The site on the DUF4318 domain-containing protein from Megamonas funiformis posed a mixed chemical problem. A helix and a neighboring strand exposed hydrophobic side chains among acids and amides, so an antibody Fv had to cover nonpolar surface without leaving polar groups unpartnered.

Target sequence: MFNLLKKVIYIPLKDNPNPNFIEIQDLINQYCKEYNYTLRFIDNKEIEIDGKKYVYSKDFESGSRGNYAIKCIEK

Starting Fv: VH: DVQLQESGPSLVKPSQTLSLTCSVTGDSITRYLWSWIRKFPGNRLEYMGYVNFDGSTSYNPSLKSRISITRDTSKNQYYLDLNSVTTEDTATYYCANGLRGYWGQGTLVTVSA VL: DIVLTQSPATLSVTPGNSVSLSCRASQSISTYLHWYQQKSHESPRLLIKFASRSLSGIPSRFSGSGSGTDFTLSINSVETEDFGMYFCQQTYSDHFTFGGGTKLEIK

This is the structural model for those sequences.
Amino acid sequence: MFNLLKKVIYIPLKDNPNPNFIEIQDLINQYCKEYNYTLRFIDNKEIEIDGKKYVYSKDFESGSRGNYAIKCIEK
Amino acid sequence: DVQLQESGPSLVKPSQTLSLTCSVTGDSITRYLWSWIRKFPGNRLEYMGYVNFDGSTSYNPSLKSRISITRDTSKNQYYLDLNSVTTEDTATYYCANGLRGYWGQGTLVTVSA
Amino acid sequence: DIVLTQSPATLSVTPGNSVSLSCRASQSISTYLHWYQQKSHESPRLLIKFASRSLSGIPSRFSGSGSGTDFTLSINSVETEDFGMYFCQQTYSDHFTFGGGTKLEIK
């Protein structure tokens, strides 16, 4: 039941399909700024967006050129 | 409106430790990567190091034996300690989150006997 | 260390003309190259990030290009407020480095 209610956020990549942590931080920050969300990085696996915790992945193998993304899954 | 402000002494004697504070308002230091950068006479910039959102650090290898960057998340401040200074450490010191476009105003630190 | 070599060291230009500033990296840094402006008595100002990405609040006359080892900052129709120092910075490695700078001055 709870898995069907989990929010998933996709943050699009730019022109680099394998971003390092600096670019990942920048992309997440730009997304949160655009949508006026608060943002706190917890560690290399977890972030807090607008008061809710997410697990995010640096591995983007399942995306496409337009679908490659940073995937954030609500905990 | 994120603001960064350096504070600390403007004069330090050789062999002492240079200690600076960066006070951040308008954003949390737990969100991004926060840096110390210095500008020498003659307009040369040197990246000194950073503290990451999780408290991990990275230091310029030429400074690694003398530098420490720490933080206090409850005060939203991060710090620079540079040990065993010489006159060659005379510079304007900046705290910055450069890729987000935030810089302090800079503080000139002179190392002189 | 990744060495960034900026050229020319000094560039004299008449306002209204266009210029290009060069930054060359000692190894490939992909697109992890950023451009800053620093005017006298001011803190550095980020102009371009990740080689070519524009920033809100930066005049459109500033543009960046390049990848790998060769990077260019272009200023179309230089204005009097553009004079000052220009630095490139890389964030490809864990040890970030700056170029030596290009001074843009009035001819």
């Amino acid at each position: 039941m709870f898995n069907l209610l989990k929010k998933v956020i996709y943050i699009p990549l730019k022109d680099n399909p394998n971003p390092n942590f600096i670019e990942i931080q920048d992309l997440i920050n730009q997304y949160c700024k655009e949508y006026n969300y608060t943002l706190r990085f917890i560690d290399n696996k977890e972030i807090e967006i607008d008061g809710k915790k997410y697990v995010y992945s640096k591995d983007f193998e399942s995306g496409s050129r337009g679908n490659y993304a940073i995937k954030c899954i609500e905990k | 409106d994120v603001q960064l402000q350096e504070s600390g002494p403007s004069l330090v004697k050789p062999s002492q430790t240079l200690s600076l504070t960066c006070s951040v308002t308008g954003d949390s230091i737990t969100r991004y990567l926060w840096s110390w950068i210095r500008k020498f006479p003659g307009n040369r910039l040197e990246y000194m190091g950073y503290v990451n959102f999780d408290g991990s650090t990275s230091y310029n290898p030429s400074l690694k034996s003398r530098i420490s960057i720490t933080r206090d998340t409850s005060k939203n401040q991060y710090y620079l300690d540079l040990n065993s200074v010489t006159t060659e450490d005379t510079a304007t010191y900046y705290c910055a989150n450069g890729l987000r476009g935030y810089w302090g105003q800079g503080t000139l630190v002179t190392v002189s006997a | 260390d990744i060495v960034l070599t900026q050229s020319p060291a000094t560039l004299s230009v008449t306002p209204g003309n266009s210029v290009s500033l060069s930054c060359r990296a000692s190894q490939s840094i992909s697109t992890y190259l950023h451009w800053y402006q620093q005017k006298s008595h001011e803190s550095p100002r980020l102009l371009i990030k990740f080689a070519s990405r524009s920033l809100s609040g930066i005049p459109s006359r500033f543009s960046g290009s390049g990848s790998g080892t060769d990077f260019t900052l272009s200023i179309n129709s230089v204005e009097t407020e553009d004079f000052g120092m220009y630095f490139c910075q890389q964030t490809y490695s864990d040890h970030f480095t700056f170029g030596g700078g290009t001074k843009l001055e009035i001819k």

Every structure and binding verdict here came from computation, not experiment. Numbering is sequential along each chain. Binder residues are marked HC (heavy chain) or LC (light chain), and unmarked residues are the target's. Each candidate was built on and compared with the reference, the best design up to that point.

## Candidate 1

Carrying HC L33S + LC F50L + LC Y92F, the complex appeared far less stable than the reference. HC Leu33 had packed against Phe21 and LC Phe50 against Glu23 and Asp26, while LC Tyr92 grazed Asn20. No reliable pose emerged, so lost packing from the smaller side chains was only a plausible cause.

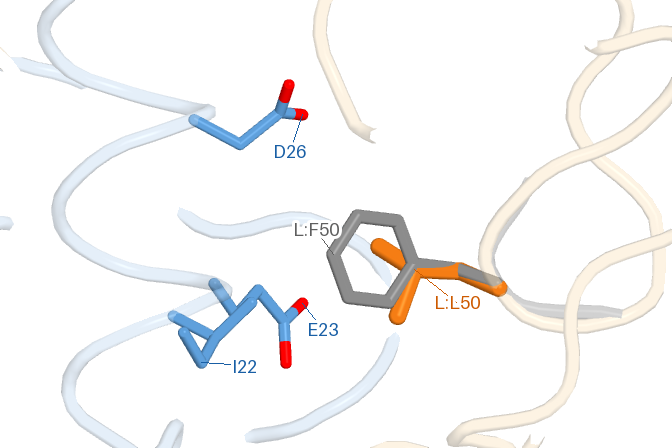
LC F50L overlaid on the reference pose near Ile22, Glu23 and Asp26, with the old side chain gray, the new one orange and target residues blue. Only one of the repeated predictions is pictured each time, with dashes for its possible hydrogen bonds; some don't hold up in repeat predictions, and the text doesn't count them.

## Candidate 2

For binding, HC Y32H + HC L99I + LC R53Y presumably made the Fv far inferior to the reference. Both HC positions had touched the target only lightly, but LC Arg53 in CDR-L2 had formed salt bridges with Asp15 and Glu23. Tyrosine could not supply that charge, although the uncertain pose left the cause open.

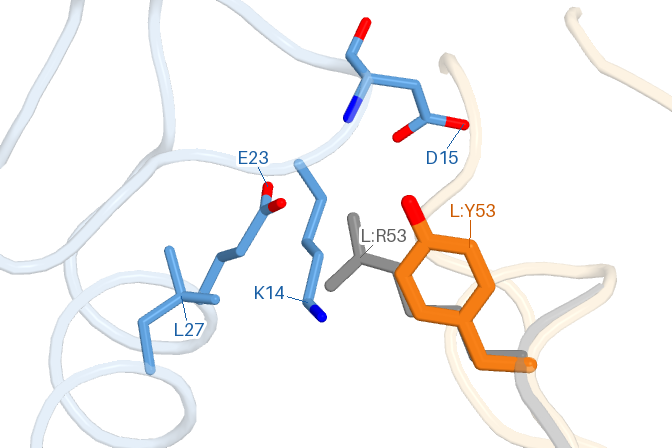
LC R53Y overlaid on the reference pose near Lys14, Asp15, Glu23 and Leu27.

## Candidate 3

HC Y50R + LC Y32I was modeled next and appeared to impair binding severely, leaving no dependable pose. LC Tyr32 in CDR-L1 had hydrogen-bonded to Asn16, Glu23 and the Asn20 backbone, which an isoleucine side chain cannot do. Replacing HC Tyr50, which brushed Phe21, with a charged residue may also have hurt.

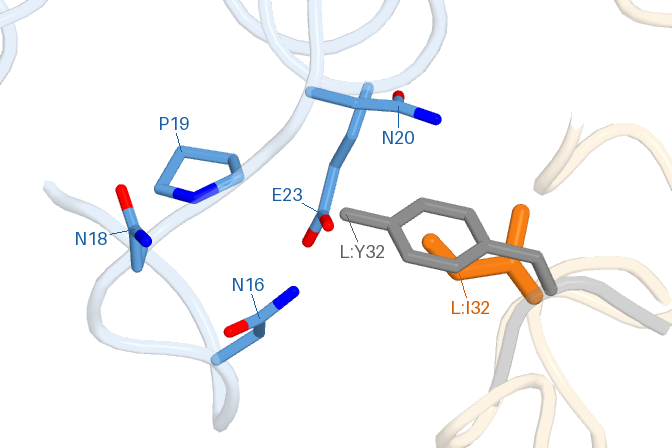
LC Y32I overlaid on the reference pose near Asn16, Asn20 and Glu23.

## Candidate 4

Binding-wise, the HC Y32T + LC K49N variant was predicted to be greatly impaired. Framework residue LC Lys49 had made a salt bridge with Asp26, and HC Tyr32 had skimmed Gln25 and Phe41. Losing either the charge or the ring could have explained why the model found no convincing placement.

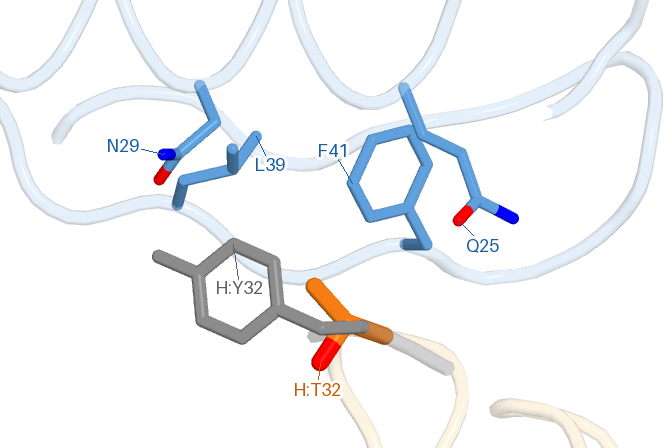
HC Y32T overlaid on the reference pose near Gln25, Asn29, Leu39 and Phe41.

## Candidate 5

With HC R31N + HC Y32F + HC L99I applied, predicted binding went up, and this became the reference. In CDR-H1, HC Asn31 kept arginine's hydrogen bond to the Leu39 backbone, though not its packing. HC Phe32 packed against Ile22 and Gln25, HC Phe53 gained Phe21, and HC Ile99 stayed marginal. Shedding the hydroxyl may have let the ring settle closer, but no edit was isolated.

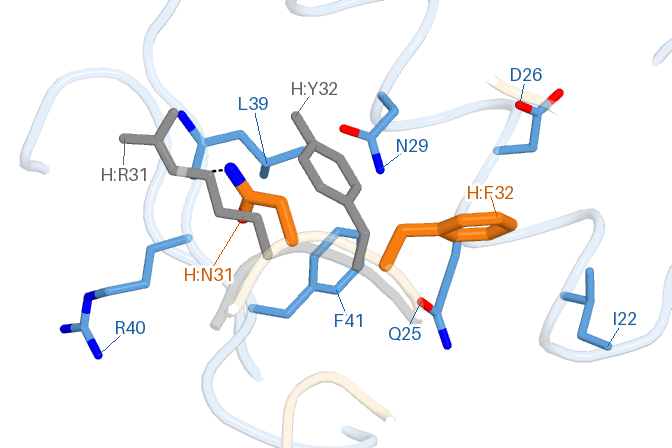
HC Y32F and HC R31N near Ile22, Gln25, Leu39, Arg40 and Phe41.

## Candidate 6

Carrying HC N52D + HC R100H, the complex appeared about as stable as the reference, which was retained. In CDR-H3, HC His100 bonded to and packed on Asp26, where arginine had engaged Asn29. HC position 52 shifted its faint contact from Gln25 to Phe21. HC Phe32 gained Leu39 while HC Phe53 lost Gln25, suggesting an even trade.

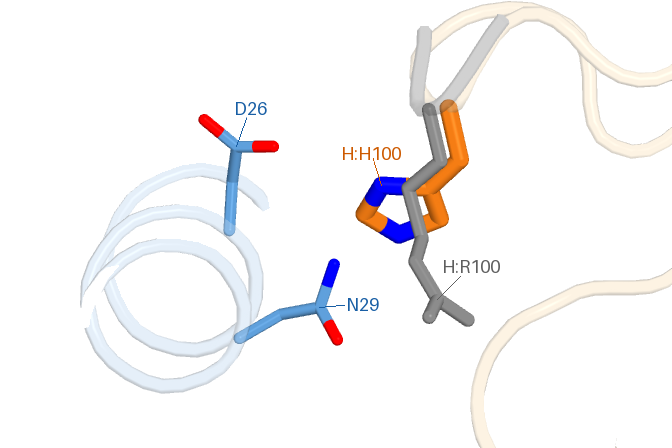
HC R100H near Asp26 and Asn29.

## Candidate 7

In binding terms, HC F32M + LC F50V presumably left the Fv far behind the reference. Both edits removed rings that had lain against the helix, HC Phe32 on Ile22 and Gln25, and LC Phe50 on Glu23 and Asp26. Hydrophobicity alone may not have replaced their flat faces, but no trustworthy pose was available to check.

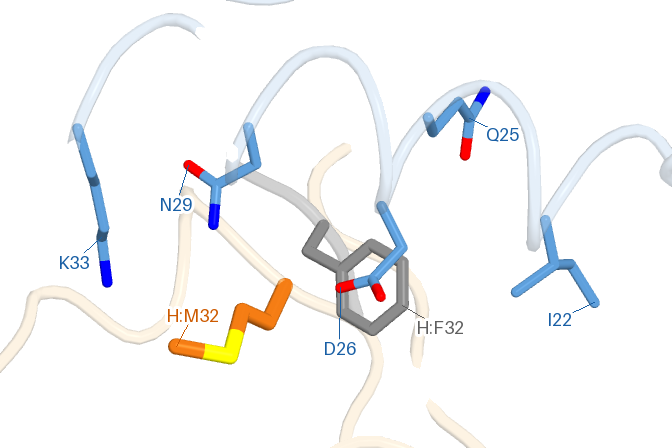
HC F32M near Ile22, Gln25, Asp26 and Asn29.

## Candidate 8

Modeling HC N52S + HC R100L + LC R53L indicated a severe loss of binding and gave no credible pose. HC Asn52 had only grazed Gln25, but leucines could replace neither HC Arg100's hydrogen bond to Asn29 nor LC Arg53's salt bridges. Greasy side chains probably suited these polar partners poorly.

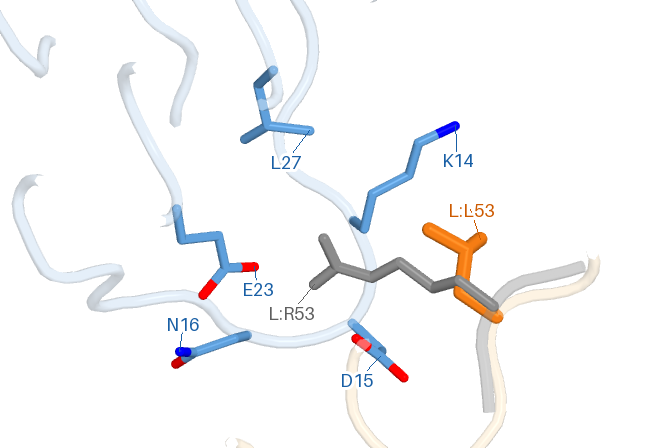
LC R53L overlaid on the reference pose near Lys14, Asp15 and Glu23.

## Candidate 9

The HC R100Q + LC H95N variant showed improved predicted binding and became the reference. HC Gln100 kept the hydrogen bond to Asn29 without arginine's packing, so a neutral amide seemed sufficient. HC Phe32 gained packing on Leu39. LC position 95 in CDR-L3 had no stable target contact before or after, and the contacts did not settle which edit helped.

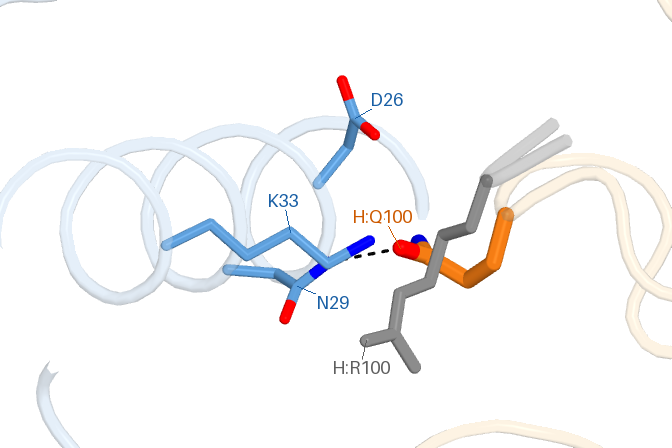
HC R100Q near Asp26, Asn29 and Lys33.

## Candidate 10

When HC N52L + LC Y92N was applied, expected binding fell steeply and the pose became unreliable. HC Asn52 in CDR-H2 had lightly touched Phe21 and Gln25, and LC Tyr92 had brushed Asn20. Such faint contacts did not explain so large a drop.

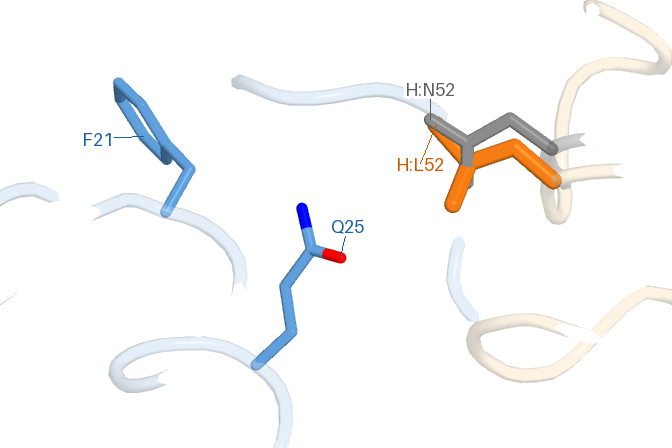
HC N52L near Phe21 and Gln25.

## Candidate 11

With HC Q100N + LC F50H, the complex looked far less stable than the reference and could not be placed confidently. Shortening HC Gln100 may have put Asn29 out of reach. Histidine also offered a smaller, more polar ring where LC Phe50 had covered Glu23 and Asp26.

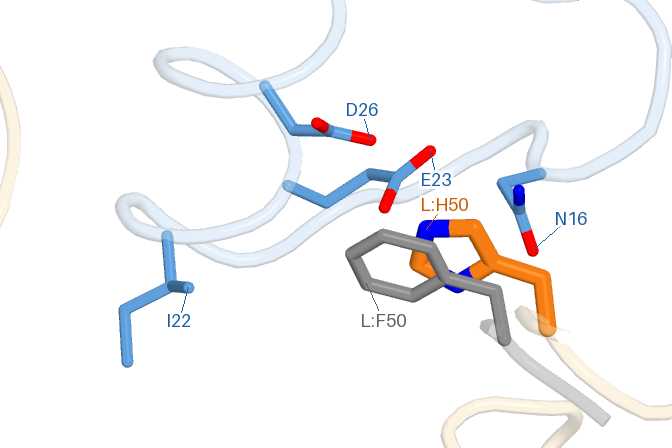
LC F50H near Asn16, Ile22, Glu23 and Asp26.

## Candidate 12

For binding, LC Y32H + LC R53Y presumably made the Fv inferior to the reference. LC His32 hydrogen-bonded to Asn16, Asn20 and Glu23, but lost tyrosine's bond to the Asn20 backbone and its packing on Glu23. LC Tyr53 still packed on Lys14 but gave up the Glu23 salt bridge. HC Ile99's new packing on Ile22 apparently did not compensate.

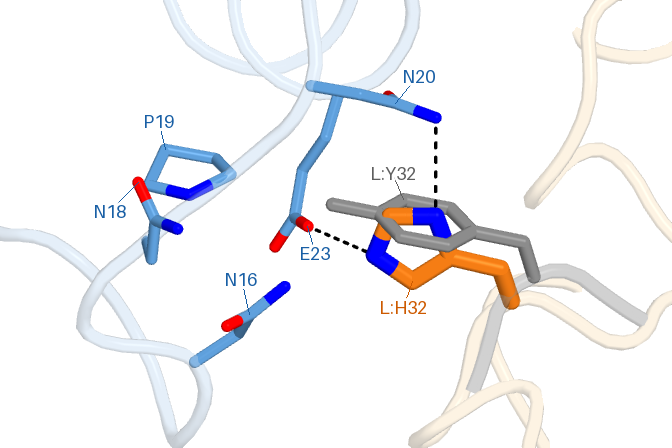
LC Y32H near Asn16, Asn20 and Glu23.

## Candidate 13

In the model, HC F32N + LC F96N appeared to damage binding heavily, with no dependable pose. HC Phe32 had by then packed on Gln25, Asn29, Leu39 and Phe41, and LC Phe96 on Ile22. Small polar amides were probably poor covers for these largely nonpolar patches.

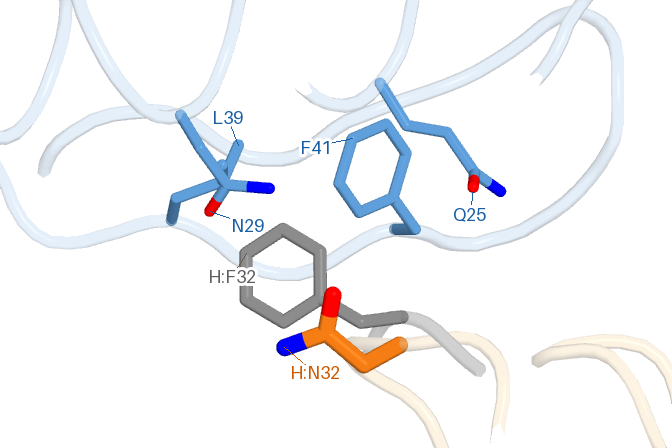
HC F32N near Gln25, Asn29, Leu39 and Phe41.

## Candidate 14

Binding-wise, the HC I29V + HC L33V variant was predicted to be improved, and it became the reference. HC position 29 made no lasting target contact either way. HC Val33 still grazed Ile22 and Gln25 but no longer Phe21, against which HC Tyr50 now packed. Trimming these CDR-H1 side chains may have made room for that ring.

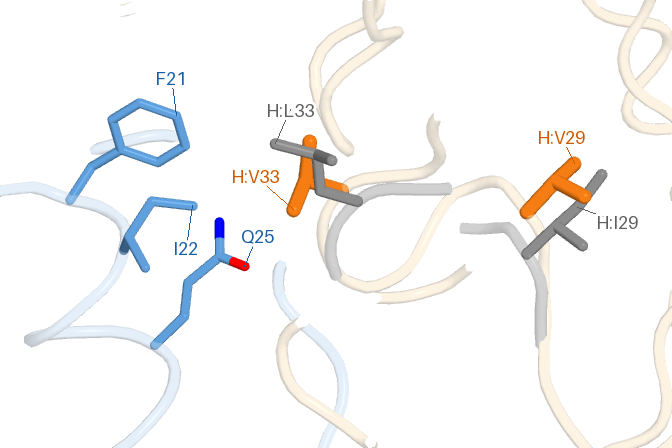
HC L33V and HC I29V, shown with Phe21, Ile22 and Gln25.

## Candidate 15

With LC S52K + LC Y92N applied, computed binding stayed about flat, and neither edit was kept. LC Lys52 reached Asp15 for a salt bridge that serine had lacked, perhaps too exposed to add much. LC Asn92 brushed Asn20 as tyrosine had. That tolerance cast suspicion on HC N52L in candidate 10.

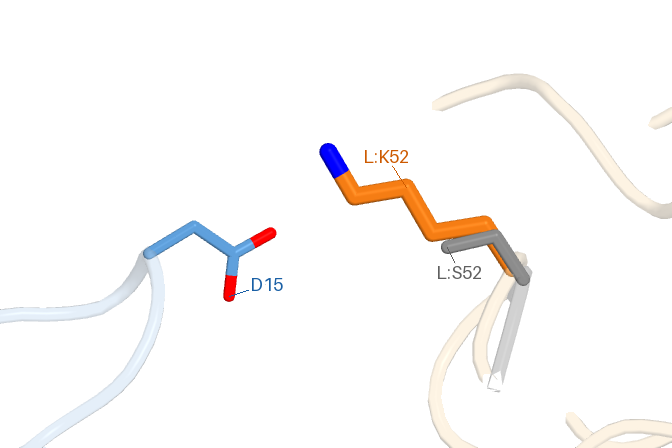
LC S52K near Asp15.

## Candidate 16

Carrying HC N31I + LC R53W, the complex appeared far less stable than the reference. HC Ile31 packed along Leu39, Arg40 and Phe41 but lost asparagine's hydrogen bonds to the Leu39 and Phe41 backbone. LC Trp53 packed on Lys14, Glu23 and Leu27 but forfeited the Asp15 and Glu23 salt bridges. HC Gln100 gained a bond to Asp26, while HC Phe32 lost Leu39. Added bulk seemingly could not replace polar pairing.

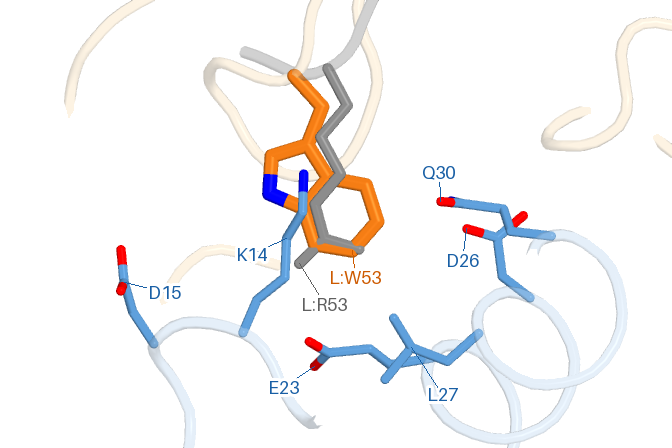
LC R53W near Lys14, Asp15, Glu23 and Leu27.

## What the predictions favored

The best design was candidate 14, carrying HC I29V + R31N + Y32F + L33V + L99I + R100Q and LC H95N. Its predicted binding was far better than the start's, with moderate confidence in the interface.

Final Fv: VH: DVQLQESGPSLVKPSQTLSLTCSVTGDSVTNFVWSWIRKFPGNRLEYMGYVNFDGSTSYNPSLKSRISITRDTSKNQYYLDLNSVTTEDTATYYCANGIQGYWGQGTLVTVSA VL: DIVLTQSPATLSVTPGNSVSLSCRASQSISTYLHWYQQKSHESPRLLIKFASRSLSGIPSRFSGSGSGTDFTLSINSVETEDFGMYFCQQTYSDNFTFGGGTKLEIK

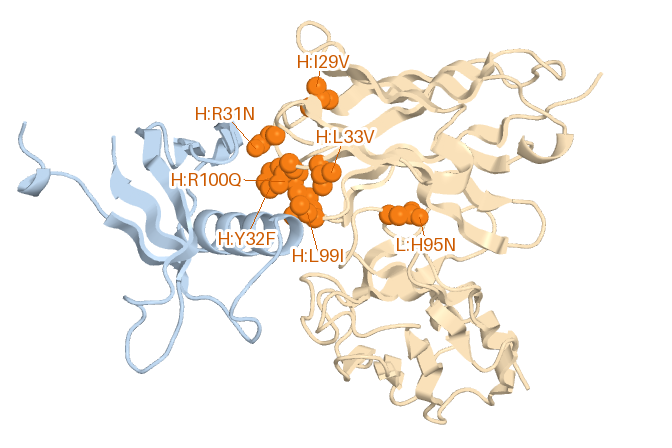
The final complex, with the target pale blue, the binder pale orange and side chains differing from the start as orange spheres.

Because edits always came in groups, the preferences at single positions remained inferences. Around Asp15, Glu23 and Asp26, the predictions favored positive charge at LC Arg53 and LC Lys49, with LC Phe50 lying across the helix. LC Tyr32 supplied both packing and hydrogen bonds around Asn16, Asn20 and Glu23, and the LC Thr91 backbone bonded to Asn20.

On the hydrophobic surface, the models favored rings: HC Phe32 on Leu39 and Phe41, HC Phe53 on Phe41 and Ile42, HC Tyr50 on Phe21, and LC Phe96 on Ile22, helped by HC Ile99. Neighboring polar groups suited neutral hydrogen-bonding partners: HC Thr30 for Arg40, HC Asn31 for the strand backbone, HC Asn52 for Gln25, and a polar residue with enough reach at HC position 100.

The changes to avoid, by these predictions, were removing the positive charges, replacing the rings at HC 32, LC 32, LC 50 or LC 96 with smaller or nonaromatic side chains, and trading hydrogen bonds for hydrophobic bulk.